Point mutations in a minibinder against a carboxypeptidase regulatory-like domain-containing protein

The target is a carboxypeptidase regulatory-like domain-containing protein from Pseudomonadota.

Target sequence: MTAGRRSLACGLAVIIGGLSTPALAHEPILKCVLLDPATVRCRGGYAEGETAQGERLEVIDHADRRLMAGKLGKDGTLTFVRPKGPYYVLFDVGPGHQAIVEHDEISLPRASDRARWVRK

Starting binder sequence: NNLDMKNIDVKIKVDKNEIMIDVKFDLDLKKEGLTMDQAIELNLEIFTEAVKKELGVEADSIAIRLEKQKDGTYLVSVVIKIILEEGQMNE

In silico complex, binder last:
Amino acid sequence: MTAGRRSLACGLAVIIGGLSTPALAHEPILKCVLLDPATVRCRGGYAEGETAQGERLEVIDHADRRLMAGKLGKDGTLTFVRPKGPYYVLFDVGPGHQAIVEHDEISLPRASDRARWVRK
Amino acid sequence: NNLDMKNIDVKIKVDKNEIMIDVKFDLDLKKEGLTMDQAIELNLEIFTEAVKKELGVEADSIAIRLEKQKDGTYLVSVVIKIILEEGQMNE
């Protein structure tokens, strides 16, 4: 003997979810540079200028293995040791909202831009 | 801190308003019973707590990277960033 204990409460939660914010409020932006030949710094943010502090970055190799994870700091950056092989940096903040930087896009910053990446 | 960290190497770089701490050590994931993902998450927790307890500050960011070595162990690379406020940089 078994009794069905189904509840209708789940239907009301869907209606509240329909008040979600515009998609543009969550479009992630990611830029990365080399601080030196062995060190990468990435800066994450959002198109509307919201802080990305506390958001997760991951580094994934081309075999889809996660090599690194960390969280963006107050300045929106995360610094990590440069992987030796091919990789990409993933800033994922929800379904359909990802930013990716491939390792071959990451180079030393121009001298004129260095101050944006190294704190004084 | 329950991890058997071997061959620990620590390097510290101080730029005007930030301290960068680079920690490297060897870790045998099979002996620890951890997957790579589990090791990443556990080390994030361990170093977050260690910085708070040992240095009396919260790290601004911590990154954990694992690299498999030829002998089957992993090289763990930890990069810790600590932000110095202008009134606090007299250390």

All structures and outcomes described here are computed predictions, and none has been tested by experiment.

Round 1. The I64V mutation is predicted to help binding greatly relative to the starting design. In the binder's third strand, isoleucine and valine both make a backbone-to-backbone hydrogen bond with target A69. With valine, L44 of the binder's first helix also rests against A69, suggesting that a more compact hydrophobic residue lets the helix settle closer. This variant becomes the template, the best design so far, on which further mutations are made.

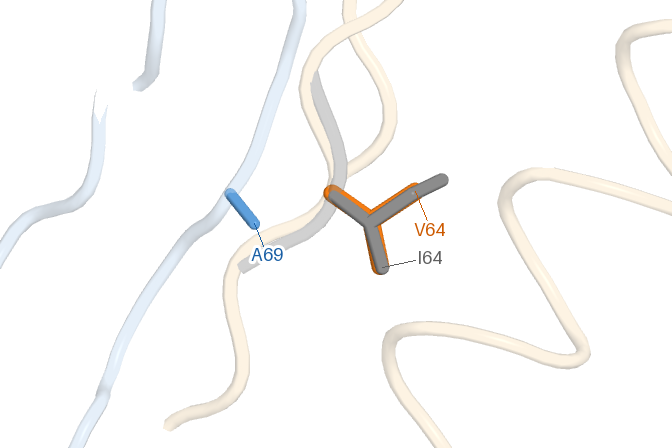
I64V beside target A69, with the old side chain in gray, the new one in orange and the target in blue. Each close-up shows one of several predicted models, with close polar atoms joined by dashes; the text goes by what most predictions agree on, which may be fewer bonds.

Round 2. Versus the template, the V64S variant is probably the weaker binder. The backbone hydrogen bond to target A69 persists, and binder M36 gains contact with target L67, so the contacts do not explain the decline. Serine may lack the hydrophobic bulk and strand preference that valine supplies. V64 is retained.

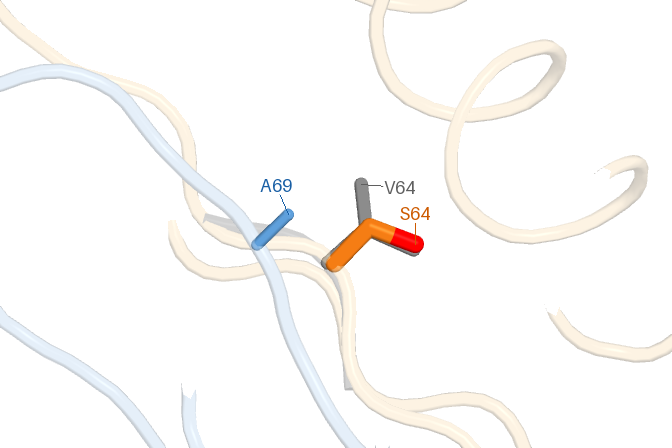
V64S, shown with target A69.

Round 3. E41N likely makes the binder much looser than the template. E41, in the binder's first helix, forms a salt bridge with target R56, whereas the variant cannot be placed on the target with confidence. Asparagine is shorter and uncharged, so the lost charge pair is a plausible cause. E41 stays.

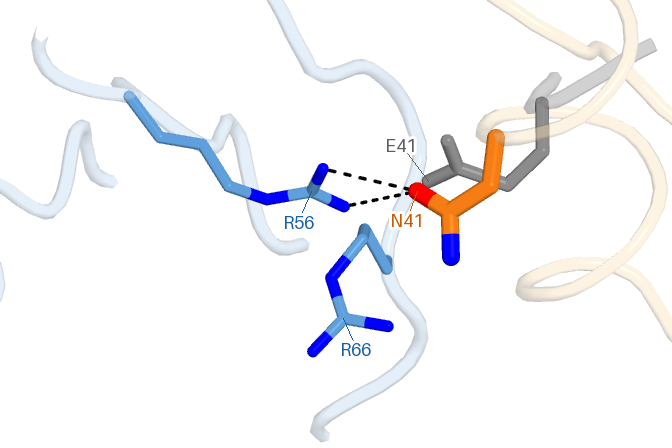
E41N, shown with target R56 and R66.

Round 4. The N43L mutation probably gives a worse binder. Neither side chain at this first-helix position makes sustained contact with the target, but binder E18 loses its salt bridge to target R119. The effect appears indirect, and its mechanism is unclear. The template is unchanged.

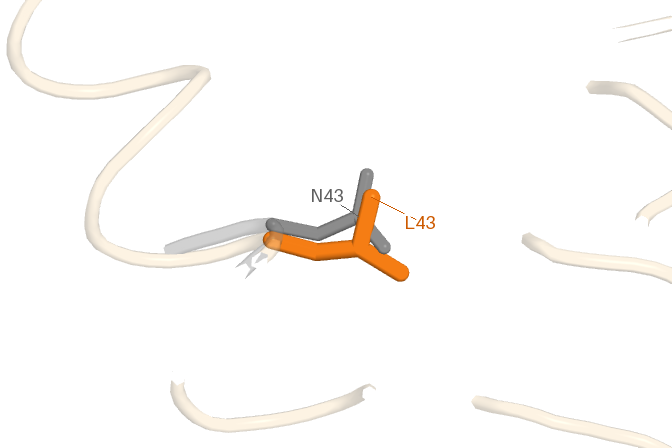
N43L, with no target residue near enough to be drawn.

Round 5. With K81I, binding is probably far tighter than in the template. In the binder's fourth strand, lysine forms a salt bridge with target D75 and a hydrogen bond with target T77; isoleucine instead lies against target T79. Binder M20 loses contact with T79, while binder I40 gains contact with target M68. A β-branched hydrophobic residue may suit this strand surface better than a flexible charge that is costly to desolvate. K81I joins I64V in the template.

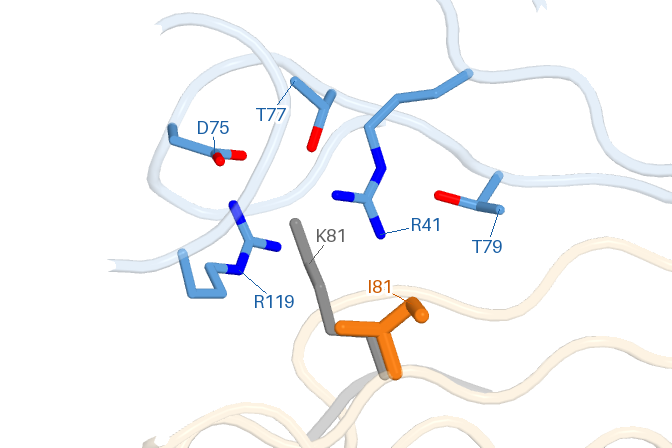
K81I among target R41, D75, T77, T79 and R119.

Round 6. The D15Y mutation is predicted to be neutral for binding. Aspartate in the binder's first strand only grazes target V118 and R119. Tyrosine leans on target K120, and binder I83 gains contact with target K74 and D75. Packing against these charged loop residues apparently adds little, and the mutation is not carried forward.

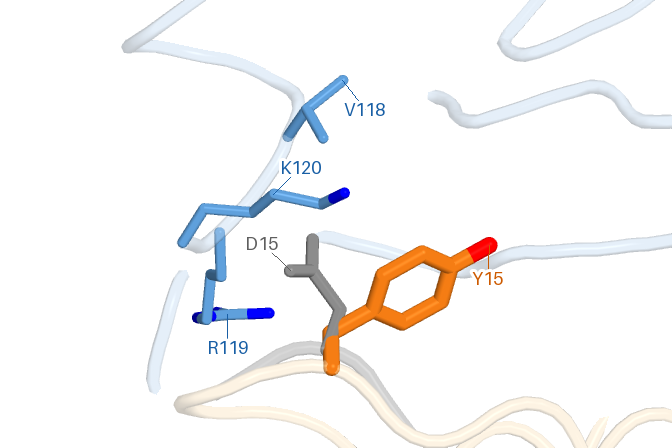
D15Y near target V118, R119 and K120.

Round 7. Compared with the template, the S61V variant is probably a much weaker binder. Serine in the binder's third strand makes only glancing contact with target K71, G73, T77 and L78, and no reliable binding arrangement emerges for valine. The site may have room only for a small residue, despite valine's general preference for strands. S61 is kept.

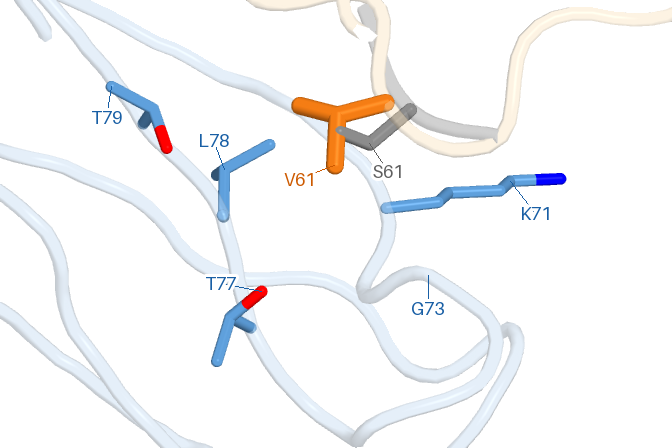
S61V laid onto the template's pose, with target K71, G73, T77, L78 and T79.

Round 8. I62H likely loosens binding greatly relative to the template. Both side chains, in the binder's third strand, just brush target A69, G70, K71 and L78, but neighboring binder A63 loses its packing against target F80. A polar ring in place of isoleucine may disturb the binder's own packing and shift the strand. The template keeps I62.

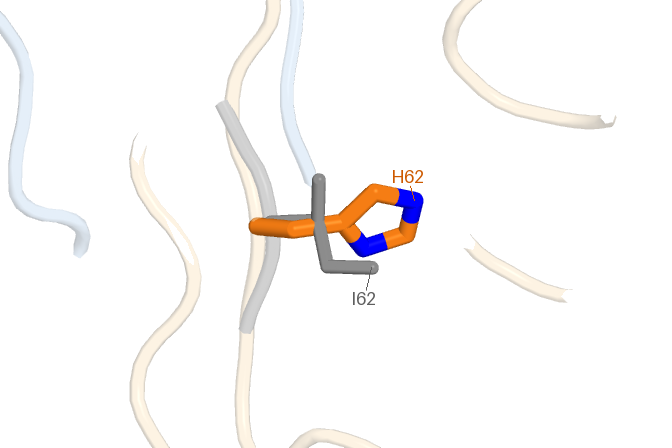
Close-up of I62H, with no target residue drawn.

Round 9. The R65L mutation probably yields a better binder. Arginine in the binder's third strand lies across target L67, M68, V81 and P83 and hydrogen-bonds to the V81 backbone; leucine keeps only the contacts with M68 and P83. Binder E67 also exchanges its packing and salt bridge with target K84 for a hydrogen bond to that residue's backbone. The nonpolar patch plausibly favors leucine over a charged side chain, even with less extensive contact. R65L enters the template.

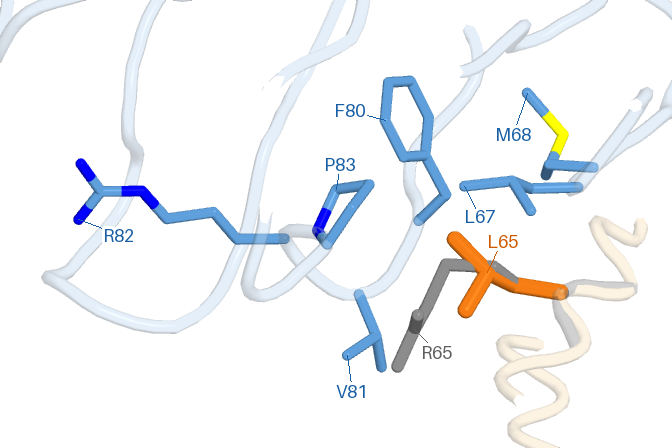
R65L among target L67, M68, F80, V81, R82 and P83.

Round 10. With K16G, binding is probably indistinguishable from that of the template. This binder loop lysine rests against target R119 and K120 and hydrogen-bonds to the K120 backbone, whereas glycine scarcely reaches either. The lost contacts may be offset by removing a positive charge from basic surroundings. K16 remains.

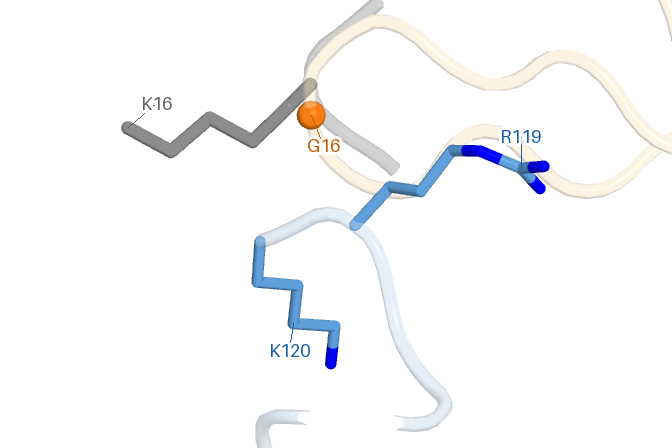
K16G beside target R119 and K120.

Round 11. The I83E mutation is expected to leave binding about the same. This position in the binder's fourth strand trades packing against target R119 for a salt bridge with target K74. Elsewhere, binder D60 pairs with target R119, binder M20 regains target T79, and binder N17 replaces K16 against target K120. These exchanges seem to balance, and I83 is retained.

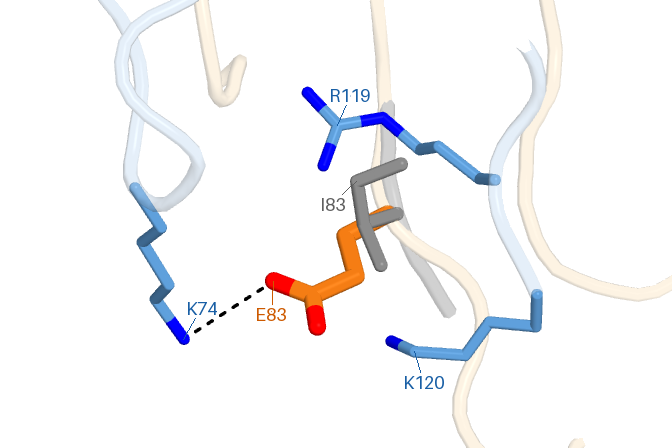
I83E near target K74, R119 and K120.

Round 12. Versus the template, the A63S variant is probably an equally good binder. Serine preserves the packing of this third-strand position against target M68, L78 and F80 and adds a hydrogen bond to the backbone of target T79. That bond may only repay the cost of placing a hydroxyl among nonpolar residues. The template keeps A63.

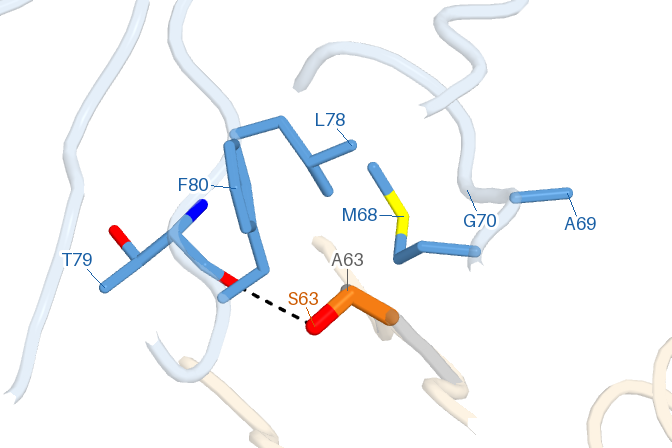
A63S among target M68, A69, G70, L78, T79 and F80.

Round 13. M36A likely makes the binder neither tighter nor looser. Methionine in the binder's first helix touches target L67, while alanine has no lasting target contact. Binder L65 now reaches L67 and may compensate. The mutation is not adopted.

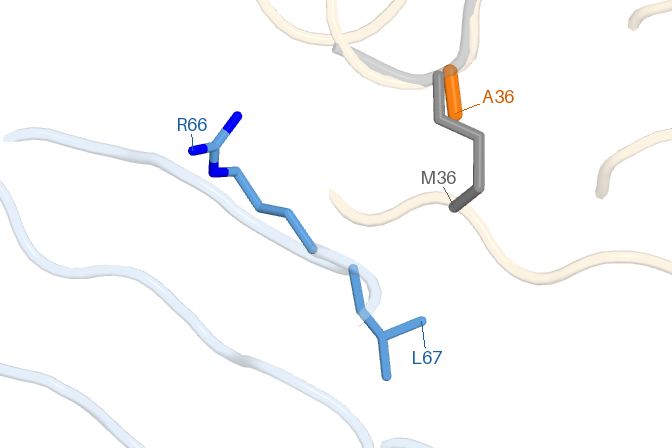
M36A near target R66 and L67.

Round 14. The V64E mutation probably gives a worse binder. The backbone hydrogen bond to target A69 is lost, and glutamate only skims target L67, M68 and A69. Binder E41 gains a salt bridge with target R66, and binder L65 gains contact with target L67 and V81, apparently without making up the deficit. A charge in this nonpolar setting may disrupt strand pairing. V64 stays.

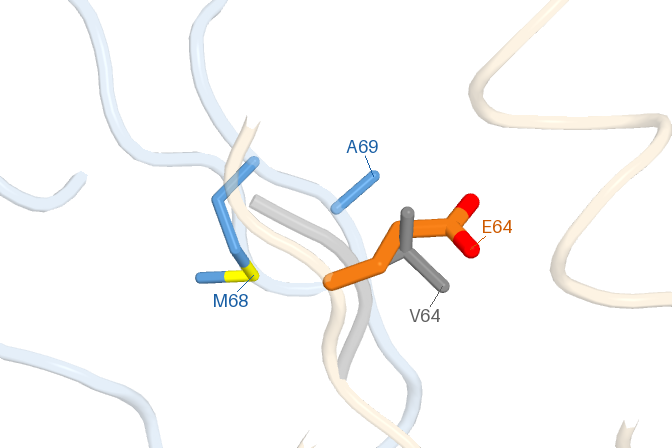
V64E beside target M68 and A69.

Round 15. With L66V, binding is probably on a par with the template. Either residue in the binder's third strand makes the backbone-to-backbone hydrogen bond with target L67, which may explain the tolerance. Binder M36 loses contact with L67, while binder L65 gains it, and binder K24 and L65 both reach target V81. L66 is retained.

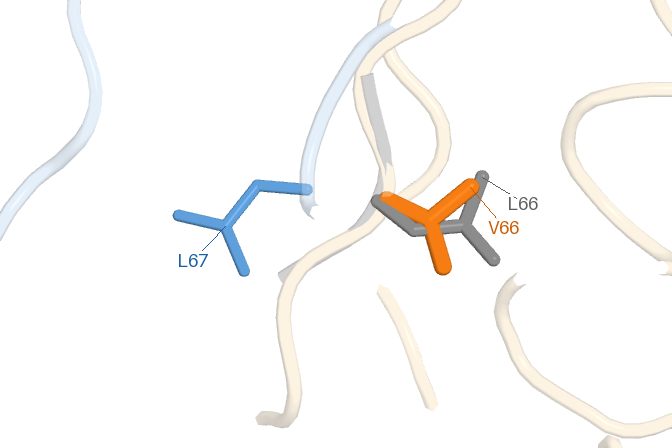
L66V beside target L67.

Round 16. The S61Y mutation is predicted to hurt binding severely. Where serine lightly touches target K71, G73, T77 and L78, tyrosine presses against G73, and binder L65 gains contact with target L67. The added packing does not account for the decline. Together with S61V, the result suggests that larger side chains crowd this site, and the template is unchanged.

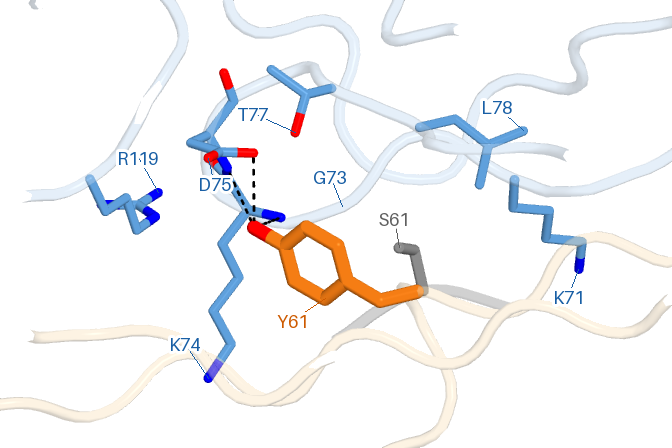
S61Y among target K71, G73, K74, D75, T77, L78 and R119.

The best design overall is the template from round 9, which carries I64V, R65L and K81I. Its interface is modelled with confidence, and it is predicted to bind far better than the starting design.

Final binder sequence: NNLDMKNIDVKIKVDKNEIMIDVKFDLDLKKEGLTMDQAIELNLEIFTEAVKKELGVEADSIAVLLEKQKDGTYLVSVVIIIILEEGQMNE

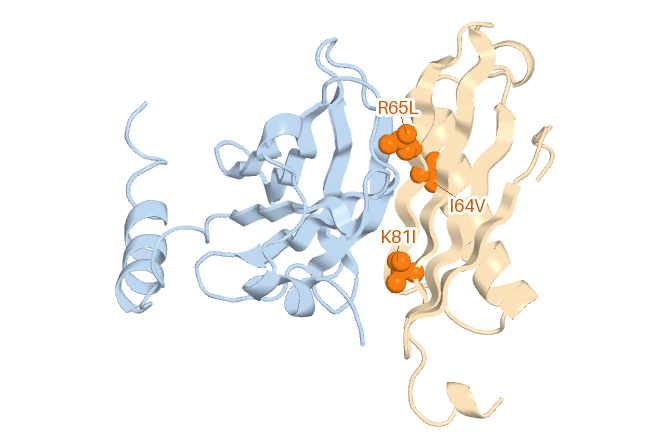
The whole final complex, with the target in pale blue, the binder in pale orange and the side chains that differ from the start as orange spheres.

The predictions favor a binder whose third strand pairs, through the backbone of positions 64 and 66, with target A69 and L67. Position 64 does best with compact, hydrophobic valine rather than isoleucine, serine or glutamate, while 66 accepts leucine or valine. Alanine or serine at binder position 63 fits against target M68, L78 and F80. Hydrophobic side chains are preferred to long basic ones at binder position 65, where leucine meets target M68 and P83, and especially at 81, where isoleucine meets target T79. On the binder's first helix, the favored design places I40 and L44 against target A69 and keeps an acidic residue at 41 opposite target R56.

The predictions argue against enlarging binder S61, replacing I62 with histidine, exchanging E41 for asparagine or putting leucine at position 43; even residues with little direct contact can be sensitive. The mutations tried at binder positions 15, 16, 36 and 83 make little predicted difference. The target thus appears to reward a well-fitted strand, flanked by nonpolar packing and a helix salt bridge, more than extra contacts with its charged loops.